Sequence changes in a minibinder against sirohydrochlorin cobaltochelatase

The site considered here, on sirohydrochlorin cobaltochelatase from Propionibacteriaceae, poses a problem of mixed chemistry. Its residues are largely nonpolar, but they are spread over helices, strands and loops and interspersed with histidines and charged groups. A binder of 94 residues has to accommodate this varied surface with one small fold.

Target sequence: MDVHEETLERTLPAAGPAIVVPAFLSAGHHVTHDIPTAIERTHGRARITSHVGPDLDPALRDRLTELGPLGDGVVLAPAGSNHERANRGTRATAERLSALLGRPVEVGFFHSAHPSPAEALARLRTAGAEDVSVATNVLLPGLYQKRIAALGLPTTRPIGVHEALIEAIVRRHLAALPHRPY

Starting binder sequence: MRRLSPAERAAARRRARRELEAEIREMMEELARALLRRGVDTARFMLEYYDEDGELGFVVWTPEMFEELRRRGRKRPRFFRPDELVEFLRRALR

Folding the sequences together gives this model.
Amino acid sequence: MDVHEETLERTLPAAGPAIVVPAFLSAGHHVTHDIPTAIERTHGRARITSHVGPDLDPALRDRLTELGPLGDGVVLAPAGSNHERANRGTRATAERLSALLGRPVEVGFFHSAHPSPAEALARLRTAGAEDVSVATNVLLPGLYQKRIAALGLPTTRPIGVHEALIEAIVRRHLAALPHRPY
Amino acid sequence: MRRLSPAERAAARRRARRELEAEIREMMEELARALLRRGVDTARFMLEYYDEDGELGFVVWTPEMFEELRRRGRKRPRFFRPDELVEFLRRALR
Repeated sequence: MDVHEETLERTLPAAGPAIVVPAFLSAGHHVTHDIPTAIERTHGRARITSHVGPDLDPALRDRLTELGPLGDGVVLAPAGSNHERANRGTRATAERLSALLGRPVEVGFFHSAHPSPAEALARLRTAGAEDVSVATNVLLPGLYQKRIAALGLPTTRPIGVHEALIEAIVRRHLAALPHRPY
Repeated sequence: MRRLSPAERAAARRRARRELEAEIREMMEELARALLRRGVDTARFMLEYYDEDGELGFVVWTPEMFEELRRRGRKRPRFFRPDELVEFLRRALR
């Protein structure tokens, strides 16, 4: 008996457009222009949703909790963007995370923007923070860790697969379906 | 302390890239199973990541990947640069 065969059949008959959920932490040129432009050319066979970044604050918190008790401050370490709108969104994430944690959070972009992680750390130190950790603001593992490890601070793993990401995708998928059940 | 030769550095980079791709594939399979359990069967999404050189890459989710992951998880995830993703979507979803 193959339980997976029944699940596959429910998946296969599903009708409607392909739903594209951008799993990006910030809304750069790809999220705001390239992908929507490509989707318009499908003439309704695909729909794009908003990107998942704003929903992932609990994931960042949970990854920080894995390091042990929270210290005095956090460097939020994202990849930067040449698109300032995306960097403003990342700074907004730092503000929300700071409110969520009850600790100062400074953004430190590990490339393409300022401040750098070292500059963000210096700002926290100047404000009196001694025990500082790094929240790695990326979804997937990468090789950037050498640059962040040079700070010598406790550092989170990437967000990866987290319930907040799953929920963000599920909500966007359901909201985009053309024939909502009821 | 011995410096790696250019050939040794290139080999180390290739190994690290293969290990990273395997880790991402495992993650994508885990995510696909979680989404299938929630009834998500038609979503396509891109995951942003950065390699050692800071290059932005993506992983695309297709209906075929859902089927393959249900059976045995055999298909590799596809990785695209942003311009490759735009072209893939244009051709695949016309």

All structures and binding effects described here are predicted, not measured.

In the starting model, helix 1 of the binder lays L20, E23, I24 and M27 against target P141, while binder E30, A34 and L35 meet target V161, I166 and I169, respectively. Binder R38 forms salt bridges with target E163 and E167, and binder L47 touches target A23. Each trial alters the working design, meaning the best design so far, and is judged against it.

Trial 1. With V40L, the binder is predicted to bind far more readily. This loop position touches target V170 and H173 as either valine or leucine. The pose shifts, however: binder I24 reaches target L140, binder L31 reaches target L165, and binder M46 gains a backbone hydrogen bond with target V21. The benefit may come from this resettling more than from the longer side chain's own contacts. V40L is carried forward.

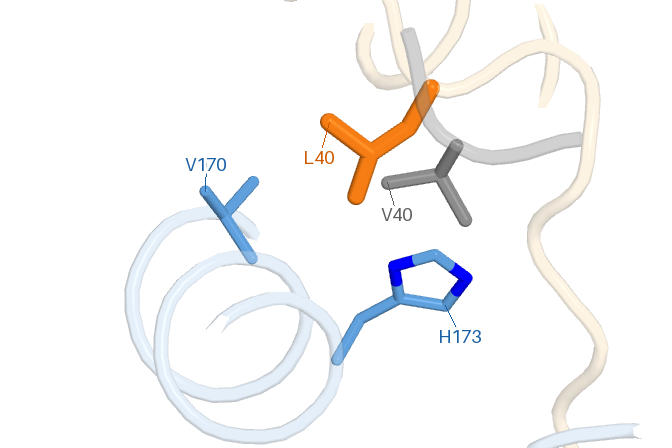
V40L beside target V170 and H173, with the old side chain in gray, the new one in orange and target residues in blue. Only one of the repeated predictions is pictured each time, with dashes for its possible hydrogen bonds; only those that persist from model to model count as bonds in the text.

Trial 2. M46P is a large predicted loss for binding. In strand 1, M46 lies against target V20, F24 and I35 and makes backbone hydrogen bonds with V21 and A23. Proline keeps no stable contact, the pose shifts, and binder R44 loses its backbone bond to target V21. Proline lacks an amide hydrogen and restricts the backbone, so it probably disrupts strand pairing as well as removing the methionine's packing.

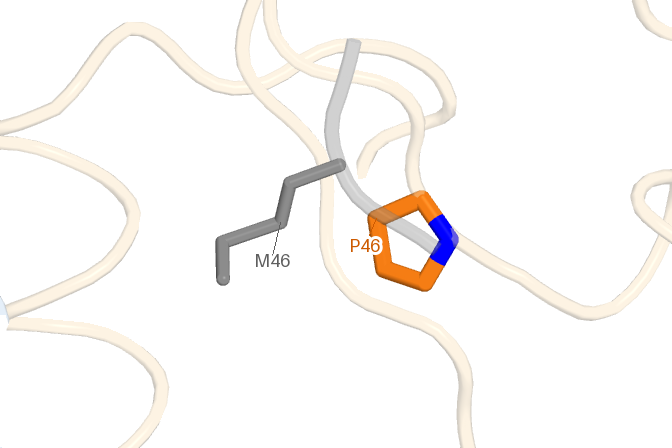
M46P, with the old binder superposed on the new pose and no target residue near enough to draw.

Trial 3. The M65Y variant is modelled as much the weaker binder. M65, in helix 2, has no persistent contact with the target, whereas tyrosine meets target A38 in a different pose. The bulky ring may favor another arrangement of the complex, in which the new contact is poor compensation.

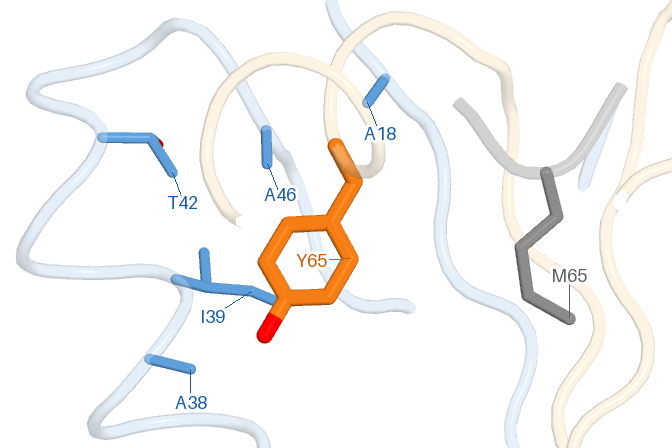
M65Y with target A18, A38, I39, T42 and A46, the old binder superposed on the new pose.

Trial 4. Carrying L85E, the binder is expected to bind less readily. L85 in helix 3 rests on target I35; glutamate gives up that contact, and the binder sits differently. A carboxylate is costly to bury against isoleucine, which plausibly accounts for the decline.

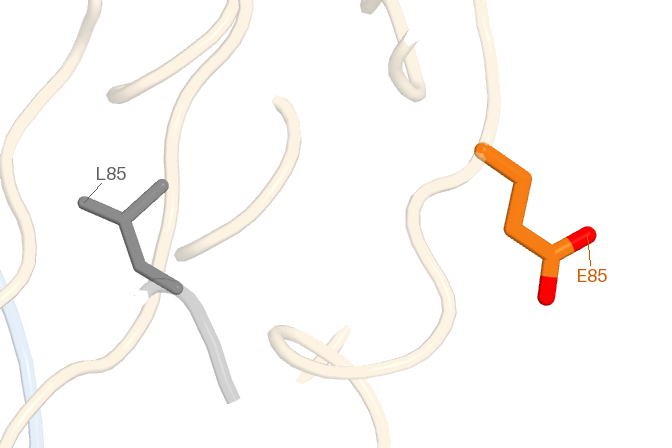
L85E, with the old binder overlaid on the new pose and no target residue within drawing range.

Trial 5. E23K/E48H amounts to a large loss in computed binding. In helix 1, E23 touches target P141, which lysine fails to do. In strand 1, E48 contacts target F24 and hydrogen-bonds to the backbone of L25; histidine keeps F24 and adds I35 but lacks that bond. The pose is different, and the damage cannot be assigned to either change alone.

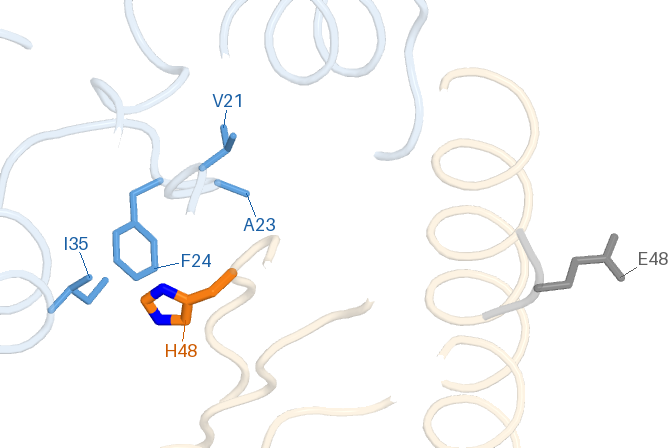
E48H with target V21, A23, F24 and I35, the old binder superposed on the new pose.

Trial 6. Built from the working design, E52W/G54H is predicted to be far weaker. Binder loop residue E52 contacts target L143, and its backbone hydrogen-bonds to target R147. Tryptophan retains only the L143 contact. In strand 2, G54 grazes target H111, while histidine finds no steady partner. The pose shifts, and the lost bond or the added bulk at either position could be responsible.

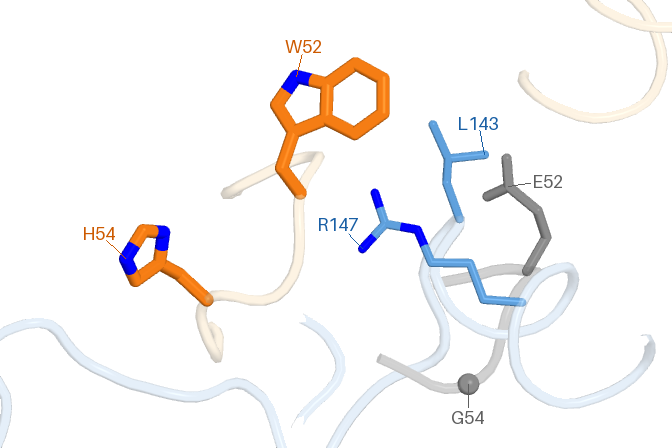
E52W/G54H with target L143 and R147, the old binder overlaid on the new pose.

Trial 7. With L31E/R44E, the binder is predicted to engage the target far less readily. L31 in helix 1 sits among target V161, L165 and I169. R44 in strand 1 lies against target A18 and V20 and pairs with the backbone of V21. The variant cannot be placed reliably, so its contacts are unknown. Both changes put negative charge at positions that faced nonpolar residues, a likely penalty, but their effects are not separated.

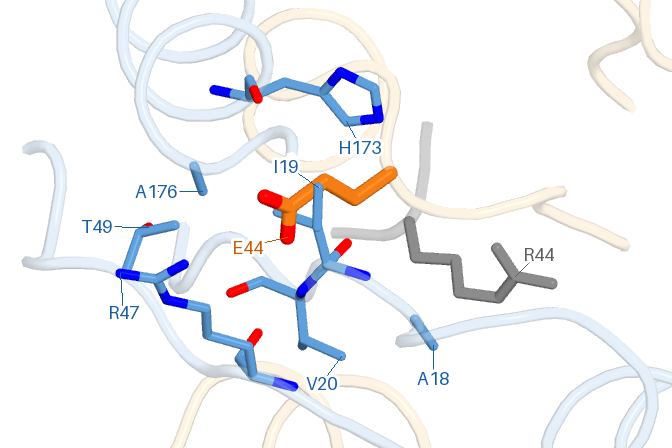
R44E with target A18, I19, V20, R47, T49, H173 and A176, the variant superposed on the earlier design's pose.

Trial 8. V86A is a gain for predicted binding. V86 in helix 3 presses on target D34, whereas alanine only brushes D34 and A38. Binder R44 gains a hydrogen bond to target T11, although binder M46 and L85 lose their contacts with target V20 and I35, respectively. Withdrawing a nonpolar branch from a carboxylate may help, but the contacts offer no clear explanation. V86A joins V40L in the working design.

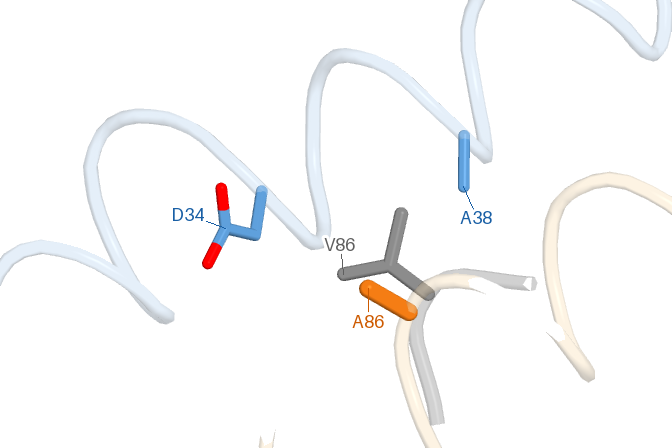
V86A beside target D34 and A38.

Trial 9. The L93R variant is computed to be a much weaker binder. L93 in helix 3 nestles against target L12, T42 and A46, and its backbone hydrogen-bonds to target R45. Arginine holds none of these contacts, and the pose changes. A long cationic side chain seems poorly suited to this spot beside a target arginine, at least in this sequence background.

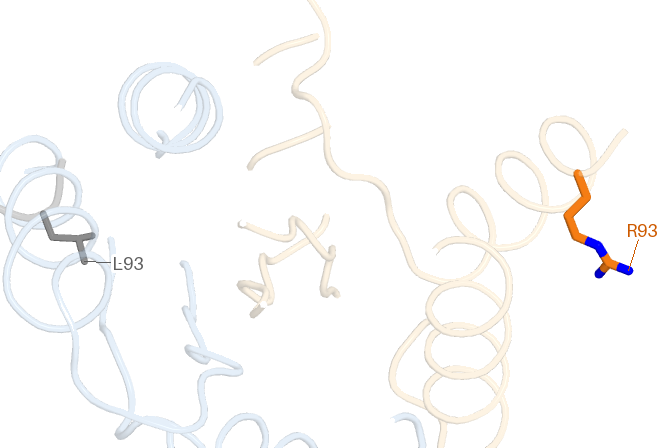
L93R, with the old binder superposed on the new pose and no target residue close enough to show.

Trial 10. Given M27Q/L93R, the binder is expected to bind about as before. In helix 1, M27 covers target L140, P141 and G160, while glutamine keeps only L140. R93 trades the leucine's contacts for one with target R45, despite their like charges, and binder R44, E48 and Y50 also lose contacts. Comparison with trial 9 suggests that M27Q offsets the cost of L93R, though the contacts do not show how. Neither change is kept.

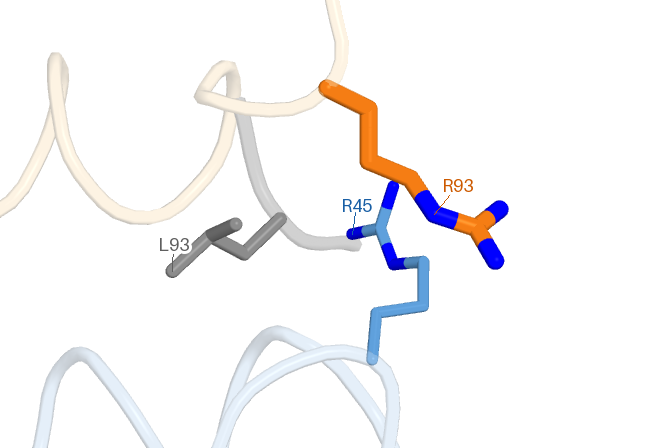
L93R beside target R45, the old binder overlaid on the new pose.

Trial 11. I24D is a large setback for modelled binding. I24 in helix 1 spans target L140 and P141, but aspartate touches only L140. The pose shifts, and binder R44 loses its contacts with target T11 and V20 and its backbone bond with V21. A short, charged side chain probably cannot replace isoleucine on this nonpolar loop, and the disturbance appears to spread to the paired strand.

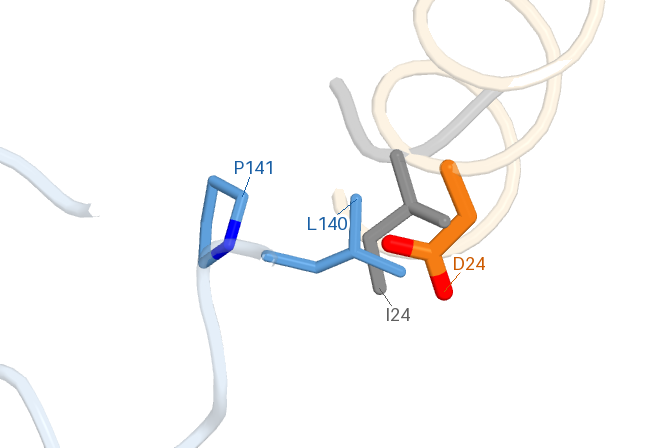
I24D beside target L140 and P141.

Trial 12. The A43V/K75G variant is predicted to bind more strongly than the working design. Both positions lie in binder loops. A43 scarcely reaches target H173, whereas valine packs against both H173 and V21; position 75 has no lasting target contact before or after. Binder L85 regains target I35, while binder R44 and F45 lose some contacts. Better filling by valine is a plausible cause, but an indirect effect of glycine cannot be excluded. Both changes are carried forward.

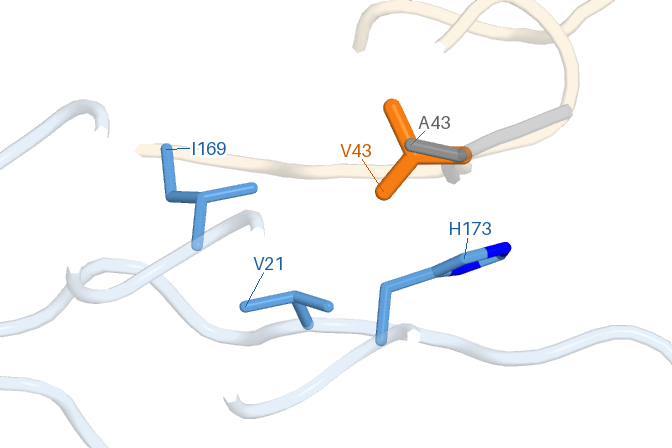
A43V with target V21, I169 and H173.

Trial 13. With L56Q, the binder is expected to bind far less readily. L56 in strand 2 leans on target H30, and glutamine has no steady contact. In the shifted pose, binder M46 loses its backbone bond with target V21, and binder L47 and Y49 part from target L139 and L140, respectively, though some packing is gained elsewhere. The leucine may therefore help to position strand 1 in a way that a polar amide cannot.

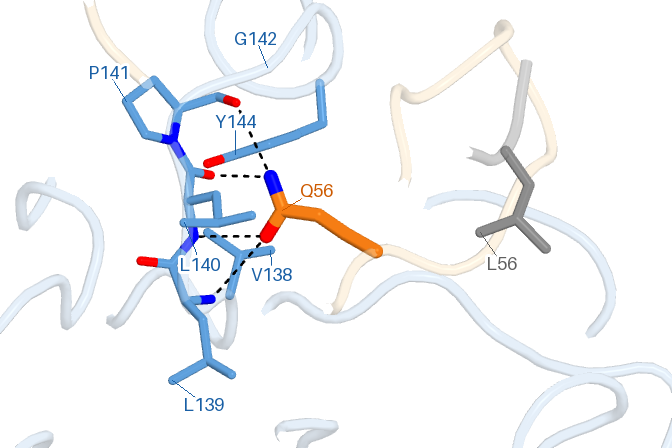
L56Q with target V138, L139, L140, P141, G142 and Y144, the old binder superposed on the new pose.

Trial 14. L40V makes essentially no difference to predicted binding. Either loop residue contacts target V170 and H173. Binder R38 and R44 gain packing on target V170 and V20, respectively, and binder L56 leaves target H30. Because this change reverses trial 1 at no evident cost, leucine's advantage appears to depend on context, perhaps because binder V43 now also supports this region. The working design retains L40.

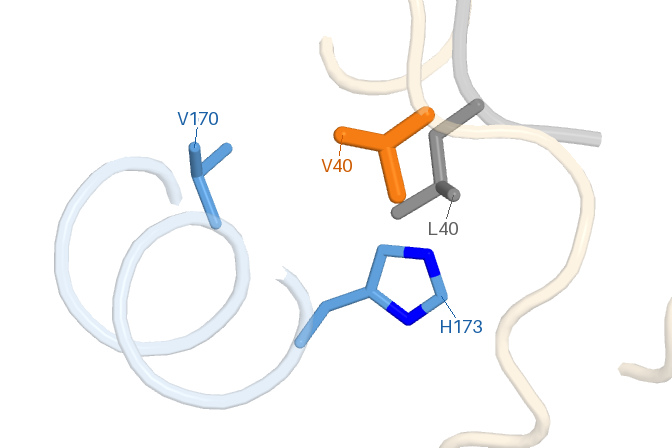
L40V beside target V170 and H173.

Trial 15. The D53N variant is modelled as neither stronger nor weaker. Binder loop residue D53 only skims target L143, and asparagine makes no persistent contact, so the charge here seems to matter little. Binder L56 again leaves target H30, suggesting that loss of this contact alone does not explain trial 13. The change is not kept.

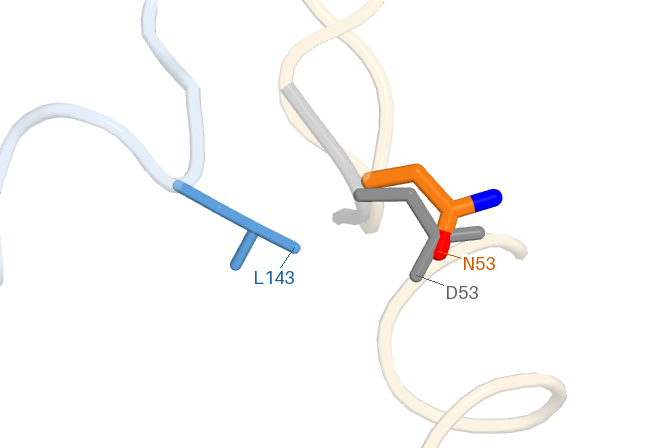
D53N beside target L143.

Trial 16. Bearing G54V, the binder is predicted to bind much as before. G54 in strand 2 lightly touches target L143 and Y144. Valine packs against target F110, H111, Y144 and R147 and adds a backbone hydrogen bond to H111. The extra contact brings no evident benefit, possibly because a branched residue strains a backbone suited to glycine. G54 stays.

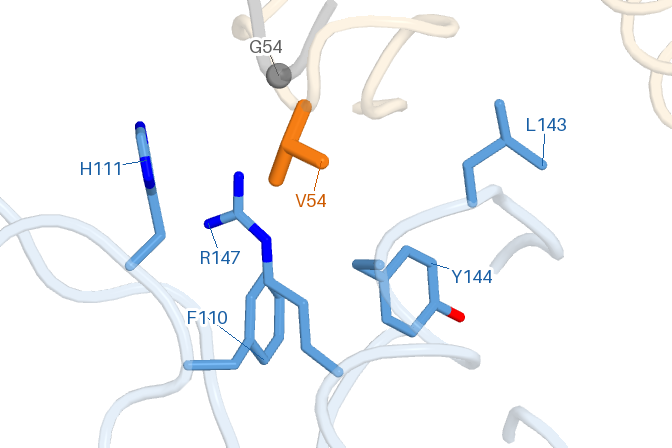
G54V with target F110, H111, L143, Y144 and R147.

Trial 17. T42S/R44I is about neutral for computed binding. Serine preserves the hydrogen bond from the binder loop to target H173. In strand 1, isoleucine preserves the backbone bonds with target I19 and V21 and adds packing on V20. The pair is probably tolerated because it conserves the hydroxyl and the strand pairing. Neither change is adopted.

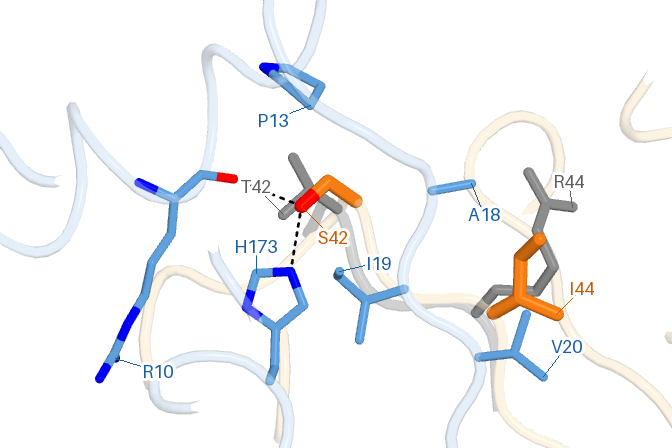
T42S/R44I with target R10, P13, A18, I19, V20 and H173.

The best design overall is that of trial 12, which carries V40L/A43V/K75G/V86A. It is predicted to bind far better than the starting design, and its interface is modelled with confidence.

Final binder sequence: MRRLSPAERAAARRRARRELEAEIREMMEELARALLRRGLDTVRFMLEYYDEDGELGFVVWTPEMFEELRRRGRGRPRFFRPDELAEFLRRALR

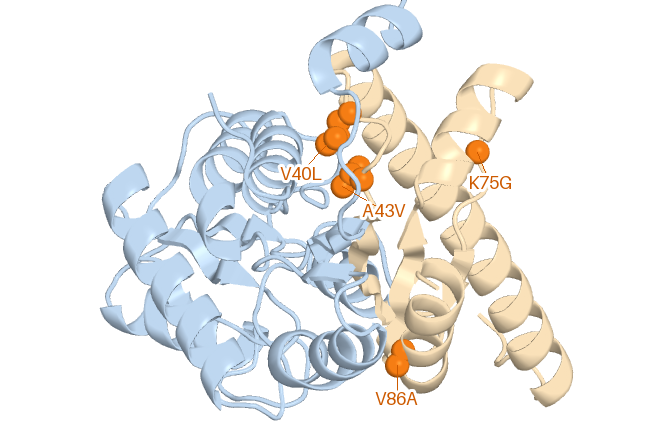
The whole final complex, with the target in pale blue, the binder in pale orange and side chains that differ from the start as orange spheres.

The predictions favor a binder that combines nonpolar packing with backbone pairing. On helix 1, aliphatic L20, I24, L31 and L35 cover the target's L140–G142 loop and its V161, L165 and I169 patch, while binder R38 pairs with target E163 and E167. In the following loop, the models favor leucine or valine at 40, a small hydroxyl residue at 42 and valine at 43, the last tested only alongside K75G. Binder positions 44 and 46 call for strand-compatible residues that can bond to the backbone of target I19, V21 and A23. Leucine is preferred at binder positions 56 and 85, and at 93 when changed alone, with alanine preferred to valine at 86.

The predictions disfavor proline in the paired strand, acidic or polar replacements at 24, 56 and 85, and tyrosine at 65. They also disfavor the pairs E23K/E48H, E52W/G54H and L31E/R44E. Added contact is not enough to improve predicted binding, and every predicted loss comes with a pose that moves or becomes uncertain.